# Mutating a minibinder against an EthD domain

An arginine on one of the target's helices stands out at this site, offering both a positive charge and a long stem for a binder to lean on. The target is an EthD domain-containing protein from Lyophyllaceae, and the binder has 85 residues, with contacts on two helices.

Target sequence: MSTPFAKDRVRLLIFMKRKEGLTREQFSRHWLDPHAKLFMSLESFKANVTKYEQLHANEAYRDAPKAMGLIAPDWDGLVHLEGESYEKLFAVFLSEEYAQIVAPDEENFIDRAKCQILPLDLAPMFERS

Starting binder: MSKEELRREYLRKLKKAREKFVKRQDEAWEWILSLNKKRDDSGDPKEREEINKMIFRIFKYMENSTDRFVEEISRIYKEYKRKLR

This is the structural model for those sequences.
Amino acid sequence: MSTPFAKDRVRLLIFMKRKEGLTREQFSRHWLDPHAKLFMSLESFKANVTKYEQLHANEAYRDAPKAMGLIAPDWDGLVHLEGESYEKLFAVFLSEEYAQIVAPDEENFIDRAKCQILPLDLAPMFERS
Amino acid sequence: MSKEELRREYLRKLKKAREKFVKRQDEAWEWILSLNKKRDDSGDPKEREEINKMIFRIFKYMENSTDRFVEEISRIYKEYKRKLR
């Protein structure tokens, strides 16, 4: 049996908090469109990203962990990216087009100083269809 | 025109389009943040509803502005590629 980790792609998560003064709904709306449209318009995105998913904090359940005696983190959203290599994925964020087009947009709705990036591996352990 | 001259013209057009876009988006966001504060300070349900309508229109403006920008940079890029070939 091969290793349980998927080996065909590399993966990142990016953790985000909204900029002060915005509601969660305003953050989510802008992230879905037009921010996603801008990000996907980049030539480096088109060349280097093979999967892009947005994970939006669930407002109804975000505090449910507290009732269980667990920490409920205050992230507003996570980006999940896949690509052929980390070098190609990071090249998107290091590109001039990202700095000139996408980063200024992010400054308006994301607290970029609090963003965290986690490179990670996927082991698909169980799925019920 | 040389490949180098074509690239410089492309980058100049792109920079101009980007600067206009970023400026109009920044101005719209300043307005949204100001309206969020005014709404949060208001106890009048009718005033809060009117502010929310204004905010919605500004979001629609930004979405349309972004559509125009993406279309514009696509046209600039396609023309550049055409001239290189």

Every structure and outcome here is computed, and none is measured. Each round mutates the incumbent, the best design so far.

## V70W

What happens when the binder's Val70, on helix 2, becomes tryptophan? Predicted binding is much weaker. Valine rests against the target's Ser41. Tryptophan also reaches Leu38, but the binder's Arg18 loses the target's Gln100, suggesting that the bulky ring disturbs the fit.

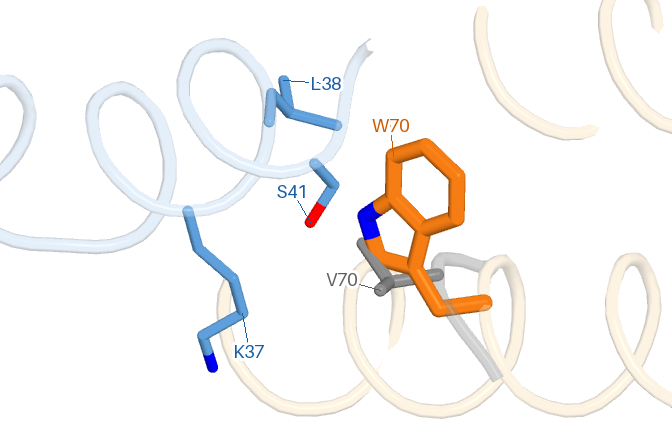
V70W beside Lys37, Leu38 and Ser41, with the old side chain gray, the new one orange and target residues blue. Here and below, any dashes link polar atoms that lie close in one sampled model; only those that persist from model to model count as bonds in the text.

## V70A

How does alanine fare there? It is a poorer predicted binder. Its methyl group keeps no steady contact with Ser41 or any other target residue, so this spot seems to suit valine's intermediate size.

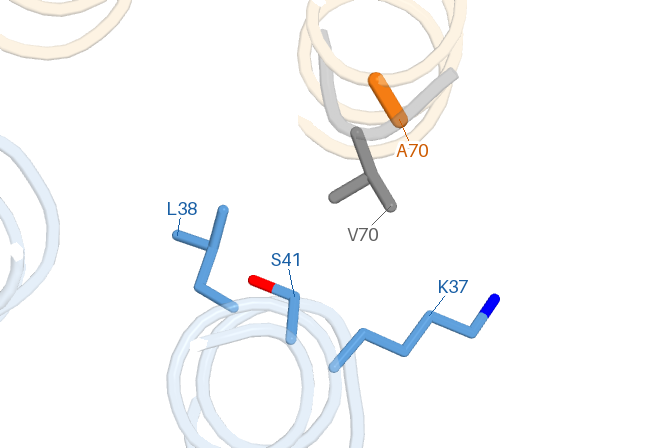
V70A near the target's Lys37, Leu38 and Ser41.

## W29Q

Can glutamine replace Trp29 on binder helix 1? The calculation strongly disfavors it. Tryptophan covers the target's Leu22, His30, Asn108 and Phe109, while glutamine keeps only Asn108, hydrogen bonding to its backbone. A polar amide probably suits this partly greasy patch poorly.

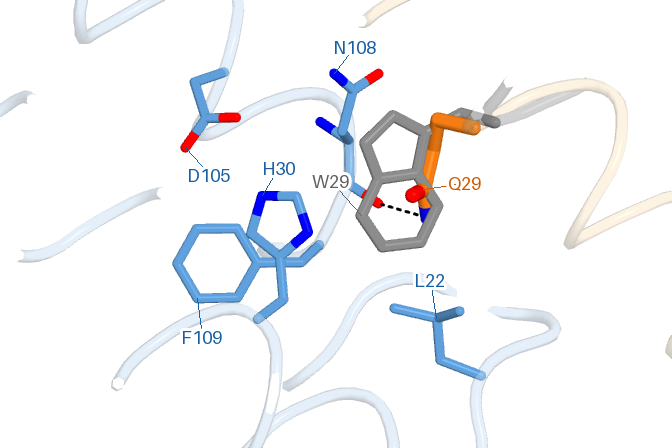
W29Q with the target's Leu22, His30, Asn108 and Phe109.

## R39K + I73G

What comes of changing one residue on each binder helix? Predicted binding is about the same. Arg39 only grazes the target's Thr23 and Gln26, and Ile73 its Ser41. Neither replacement makes steady contact, but there seems to be little to lose.

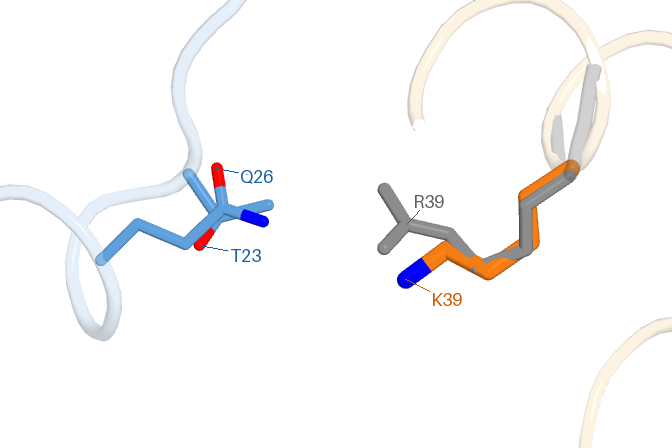
R39K near the target's Thr23 and Gln26.

## F59A

What if Phe59 on binder helix 2 loses its ring? The design is predicted to bind better, and F59A joins the incumbent. Phenylalanine lies against the target's Gln26 and Arg29, whereas alanine meets only Arg29. The ring may crowd these polar neighbors.

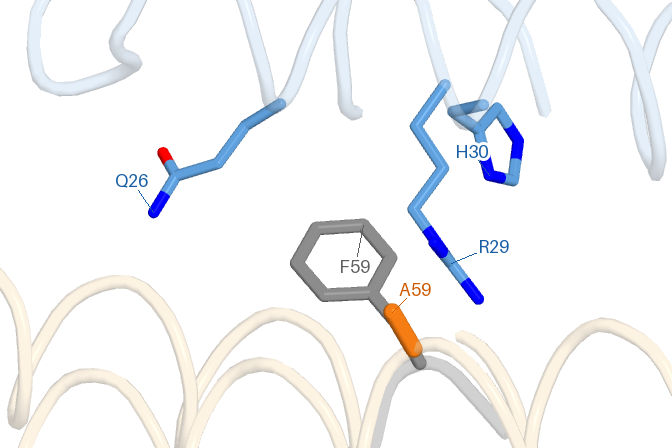
F59A facing the target's Gln26, Arg29 and His30.

## R18V

Will valine serve in place of Arg18 on binder helix 1? The result is a large predicted loss. Arginine stretches along the target's Gln100 and Ile101, which valine, apparently too short, hardly reaches. The binder's Ala59 and Glu63 also lose their hold on the target's Arg29.

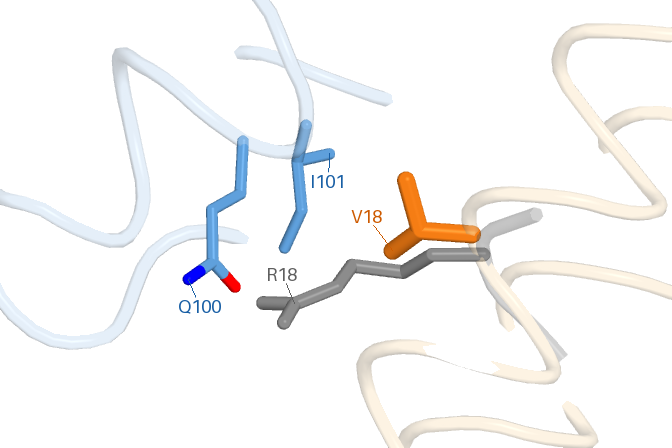
R18V next to the target's Gln100 and Ile101.

## N36Q

Does an extra methylene matter at Asn36 on binder helix 1? Predicted binding is far weaker. Both amides hydrogen bond to the target's Gln26 and Gly21 backbone, but the binder's Leu33, Ala59 and Glu63 each lose a contact. Keeping those bonds with a longer side chain may push the binder out of place.

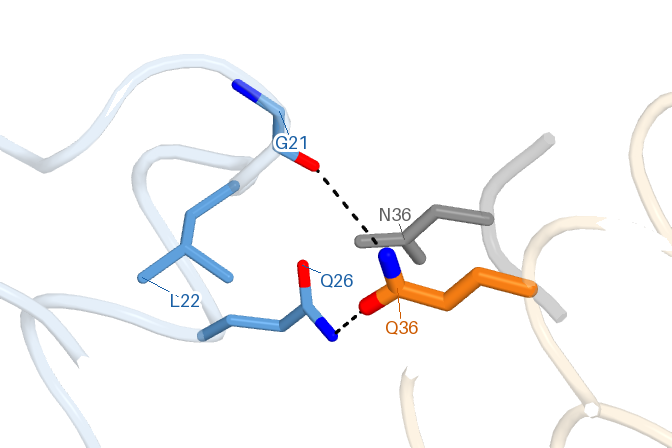
N36Q with the target's Gly21, Leu22 and Gln26.

## R18W + K60D

How does the binder take an aromatic at 18 and an acid at 60? The pair is heavily disfavored by the calculation. Before, Arg18 meets the target's Gln100 and Ile101, and Lys60 sits near the like-charged Arg29. Afterward no reliable pose emerges, so the contacts cannot explain the result or single out either mutation.

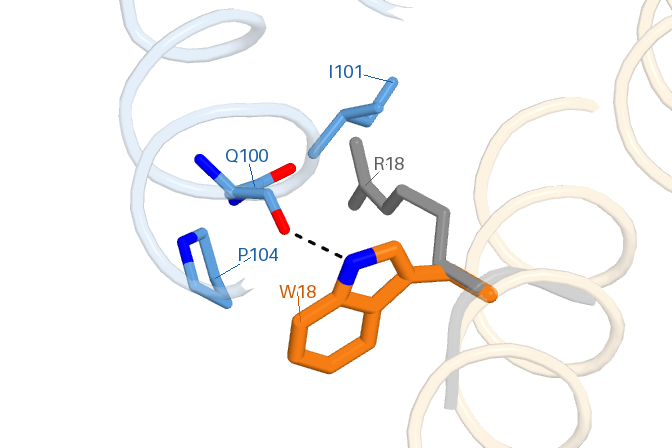
R18W near the target's Gln100, Ile101 and Pro104.

## E63K

What does reversing the charge of Glu63 on binder helix 2 do? The variant is predicted to bind worse. Glutamate forms a salt bridge with the target's Arg29 despite the nearby Asp33. Lysine pairs with Asp33 instead, and the binder's Phe56 and Ala59 lose Arg29, which appears to be the more valuable partner.

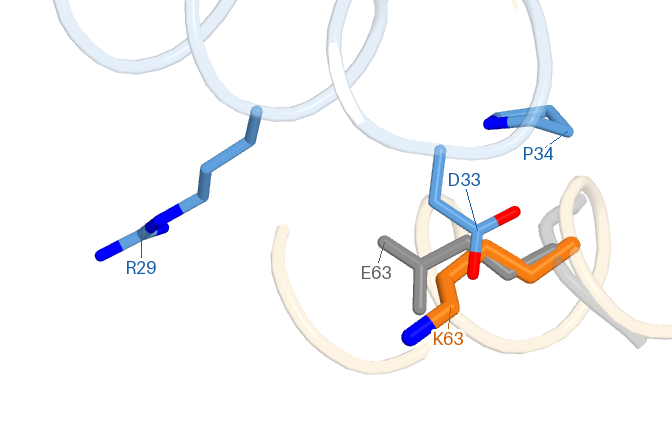
E63K among the target's Arg29, Asp33 and Pro34.

## N36L + D67E

What about leucine at 36 with a longer acid at 67? Together they bring a large predicted loss. In the incumbent, Asn36 bonds to the target's Gly21 and Gln26, and Asp67 pairs with its Lys37. Leucine's side chain cannot hydrogen bond, but the variant has no dependable pose, and either mutation could be responsible.

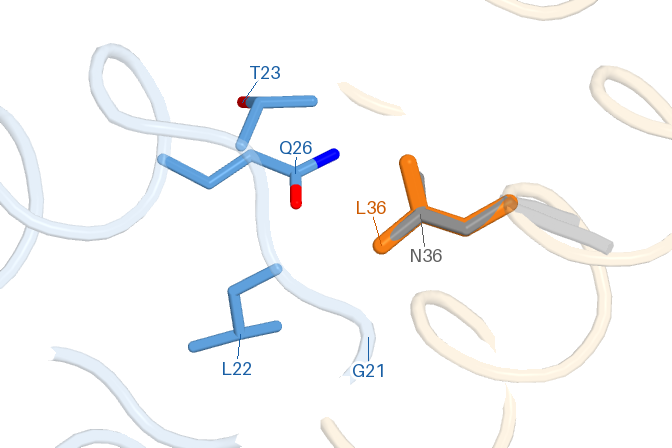
N36L laid onto the earlier design's pose, beside the target's Gly21, Leu22, Thr23 and Gln26.

## W29M

Can methionine stand in for the binder's Trp29? The calculation favors it, and W29M is carried forward. Methionine keeps the target's His30 and Asn108 while giving up Leu22 and Phe109. The binder's Leu33 gains the target's Lys19, and Glu63 loses Pro34. Given the glutamine result, nonpolar character seems to matter more here than ring size.

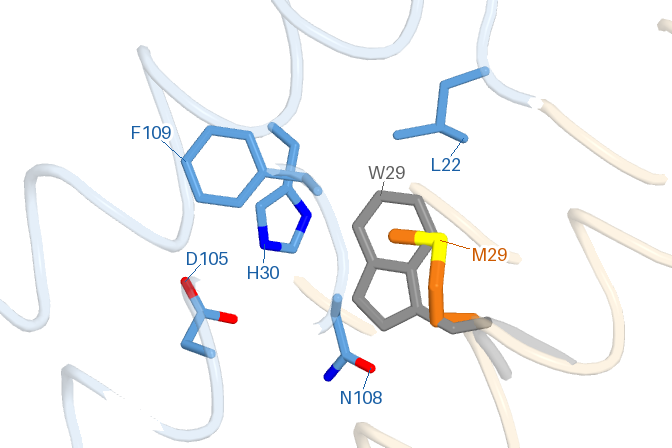
W29M with the target's Leu22, His30, Asn108 and Phe109.

## M62F + D67Y

How do two new aromatics on binder helix 2 fare? They make a much poorer predicted binder. Met62 only brushes the target's His30 and Pro34, while phenylalanine settles against His30. Tyr67 hydrogen bonds to the target's Asp33 and still touches Lys37, but Asp67's salt bridge is gone. That loss or the added bulk could be the cause.

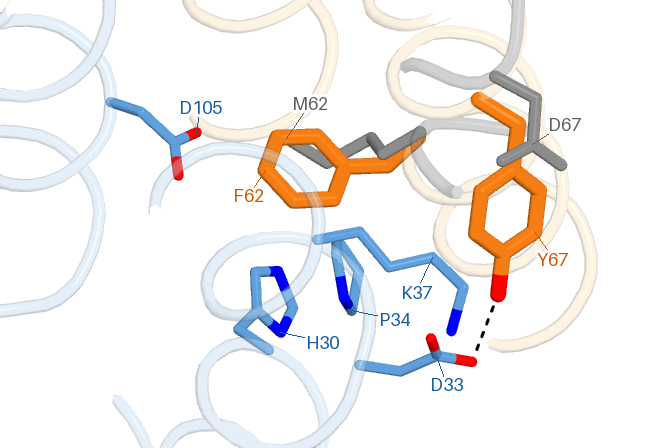
M62F + D67Y facing the target's His30, Asp33, Pro34 and Lys37.

## V22Y + F56D

What follows from tyrosine at 22 on helix 1 and aspartate at 56 on helix 2? The pair yields a predicted gain, and both enter the incumbent. Val22 touches only the target's Pro104, while tyrosine also lies against Ile101 and Asp105 and hydrogen bonds to their backbones. The binder's Arg18 and Phe69 lose Ile101. Asp56 turns phenylalanine's contact with the target's Arg29 into a salt bridge. Either mutation might account for the gain.

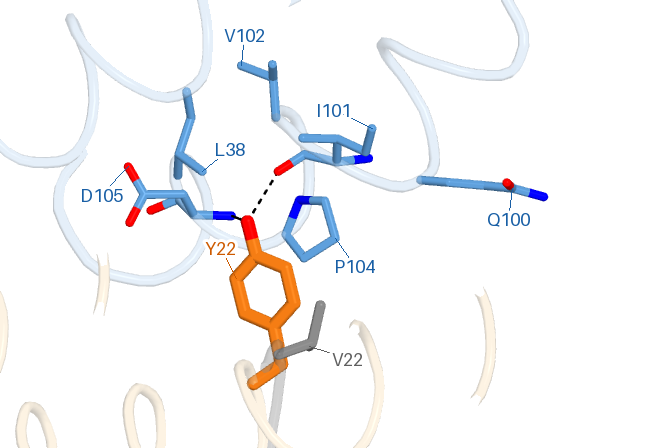
V22Y beside the target's Ile101, Pro104 and Asp105.

## R18K

Can lysine do the job of the binder's Arg18? Predicted binding is essentially unchanged. Both lie along the target's Gln100 and hydrogen bond to it, so a long, flexible donor seems sufficient. The incumbent keeps arginine.

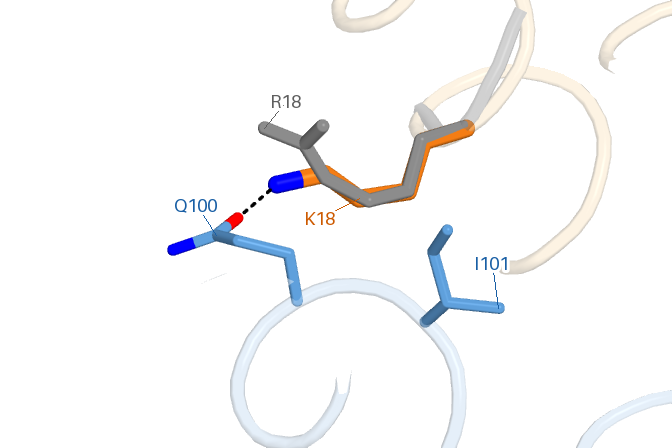
R18K next to the target's Gln100 and Ile101.

## Y22I

What happens when the binder's Tyr22 becomes isoleucine? The calculation rates the two about equally, and tyrosine stays. Isoleucine touches only the target's Pro104 and drops the backbone hydrogen bonds, but the binder's Arg18 and Phe69 regain Ile101, perhaps compensating. Those bonds thus look dispensable, hinting that Asp56 contributes to the earlier gain.

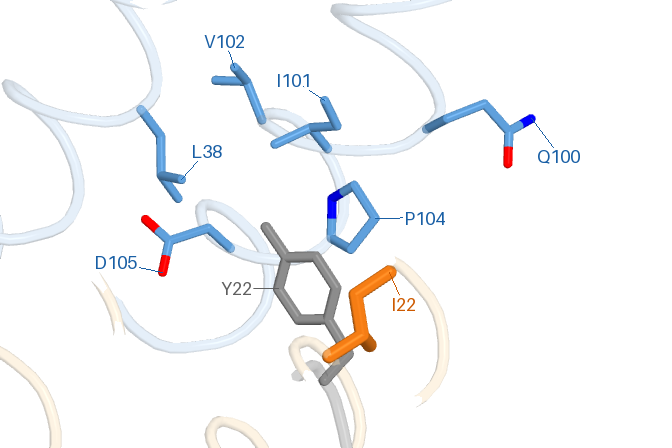
Y22I beside the target's Ile101, Pro104 and Asp105.

## A59V

Is there room for valine at the binder's Ala59? The round is a predicted tie, and alanine remains. Both rest against the target's Arg29, so a little more nonpolar bulk seems tolerable.

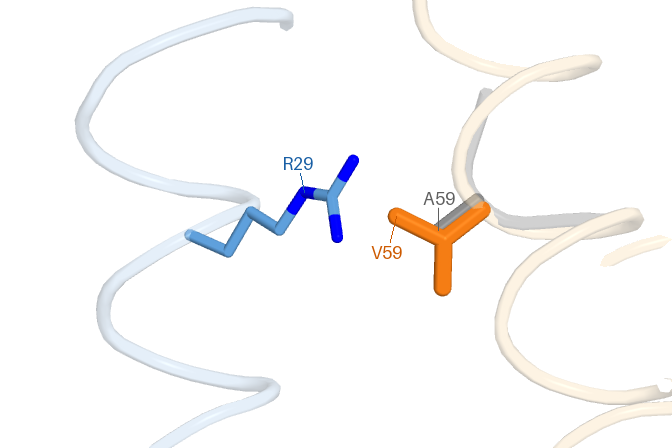
A59V against the target's Arg29.

## A59K

And lysine at the same position? It is predicted to bind far worse. Unlike alanine, it scarcely meets the target's Arg29, probably because like charges repel, and the pose shifts. The binder's Arg7 finds the target's Glu96, and Leu11 and Leu14 reach Gln100, but Arg18, Phe21 and Tyr22 all lose contacts.

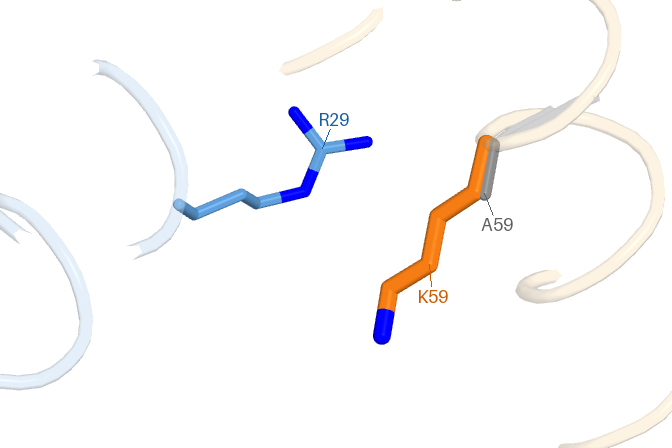
A59K near the target's Arg29, with the old binder laid onto the new pose.

## V22Y + W29M + F56D + F59A

The best design carries these four mutations. It is predicted to bind far better than the starting design, and its interface is modelled with confidence.

Final binder: MSKEELRREYLRKLKKAREKFYKRQDEAMEWILSLNKKRDDSGDPKEREEINKMIDRIAKYMENSTDRFVEEISRIYKEYKRKLR

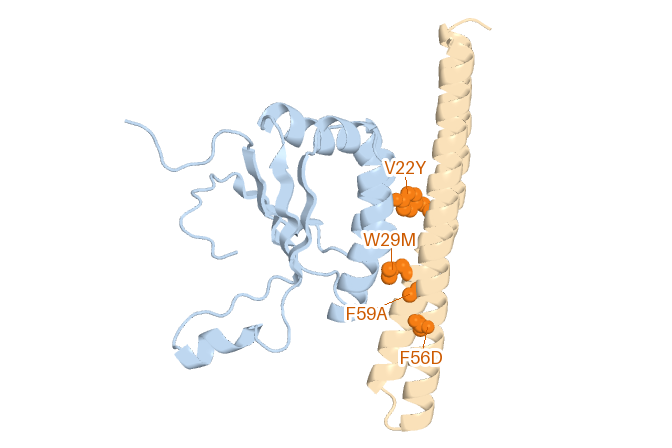
The final complex, with the target pale blue, the binder pale orange and side chains that differ from the start as orange spheres.

## What the target wants

Around the target's Arg29, the predictions favor an acid at binder position 63 and a small nonpolar residue at 59, with lysine disfavored at both. Aspartate at 56 adds a salt bridge, though it is never tested alone. Further along helix 2, valine at 70 suits Ser41 better than alanine or tryptophan. Asp67 pairs with Lys37, and both variants replacing it are disfavored, each with a second mutation.

On helix 1, the predictions favor arginine or lysine at 18 for Gln100, tyrosine or isoleucine at 22 over Pro104, methionine at 29 by Asn108, and asparagine at 36 for Gly21 and Gln26. They argue against a short side chain at 18, a polar amide at 29 and a longer amide at 36. The binder's Phe21, Thr66 and Phe69 cover the target's Leu38, but go untested. Overall, the calculation appears to reward suitable size and charge more than added contact.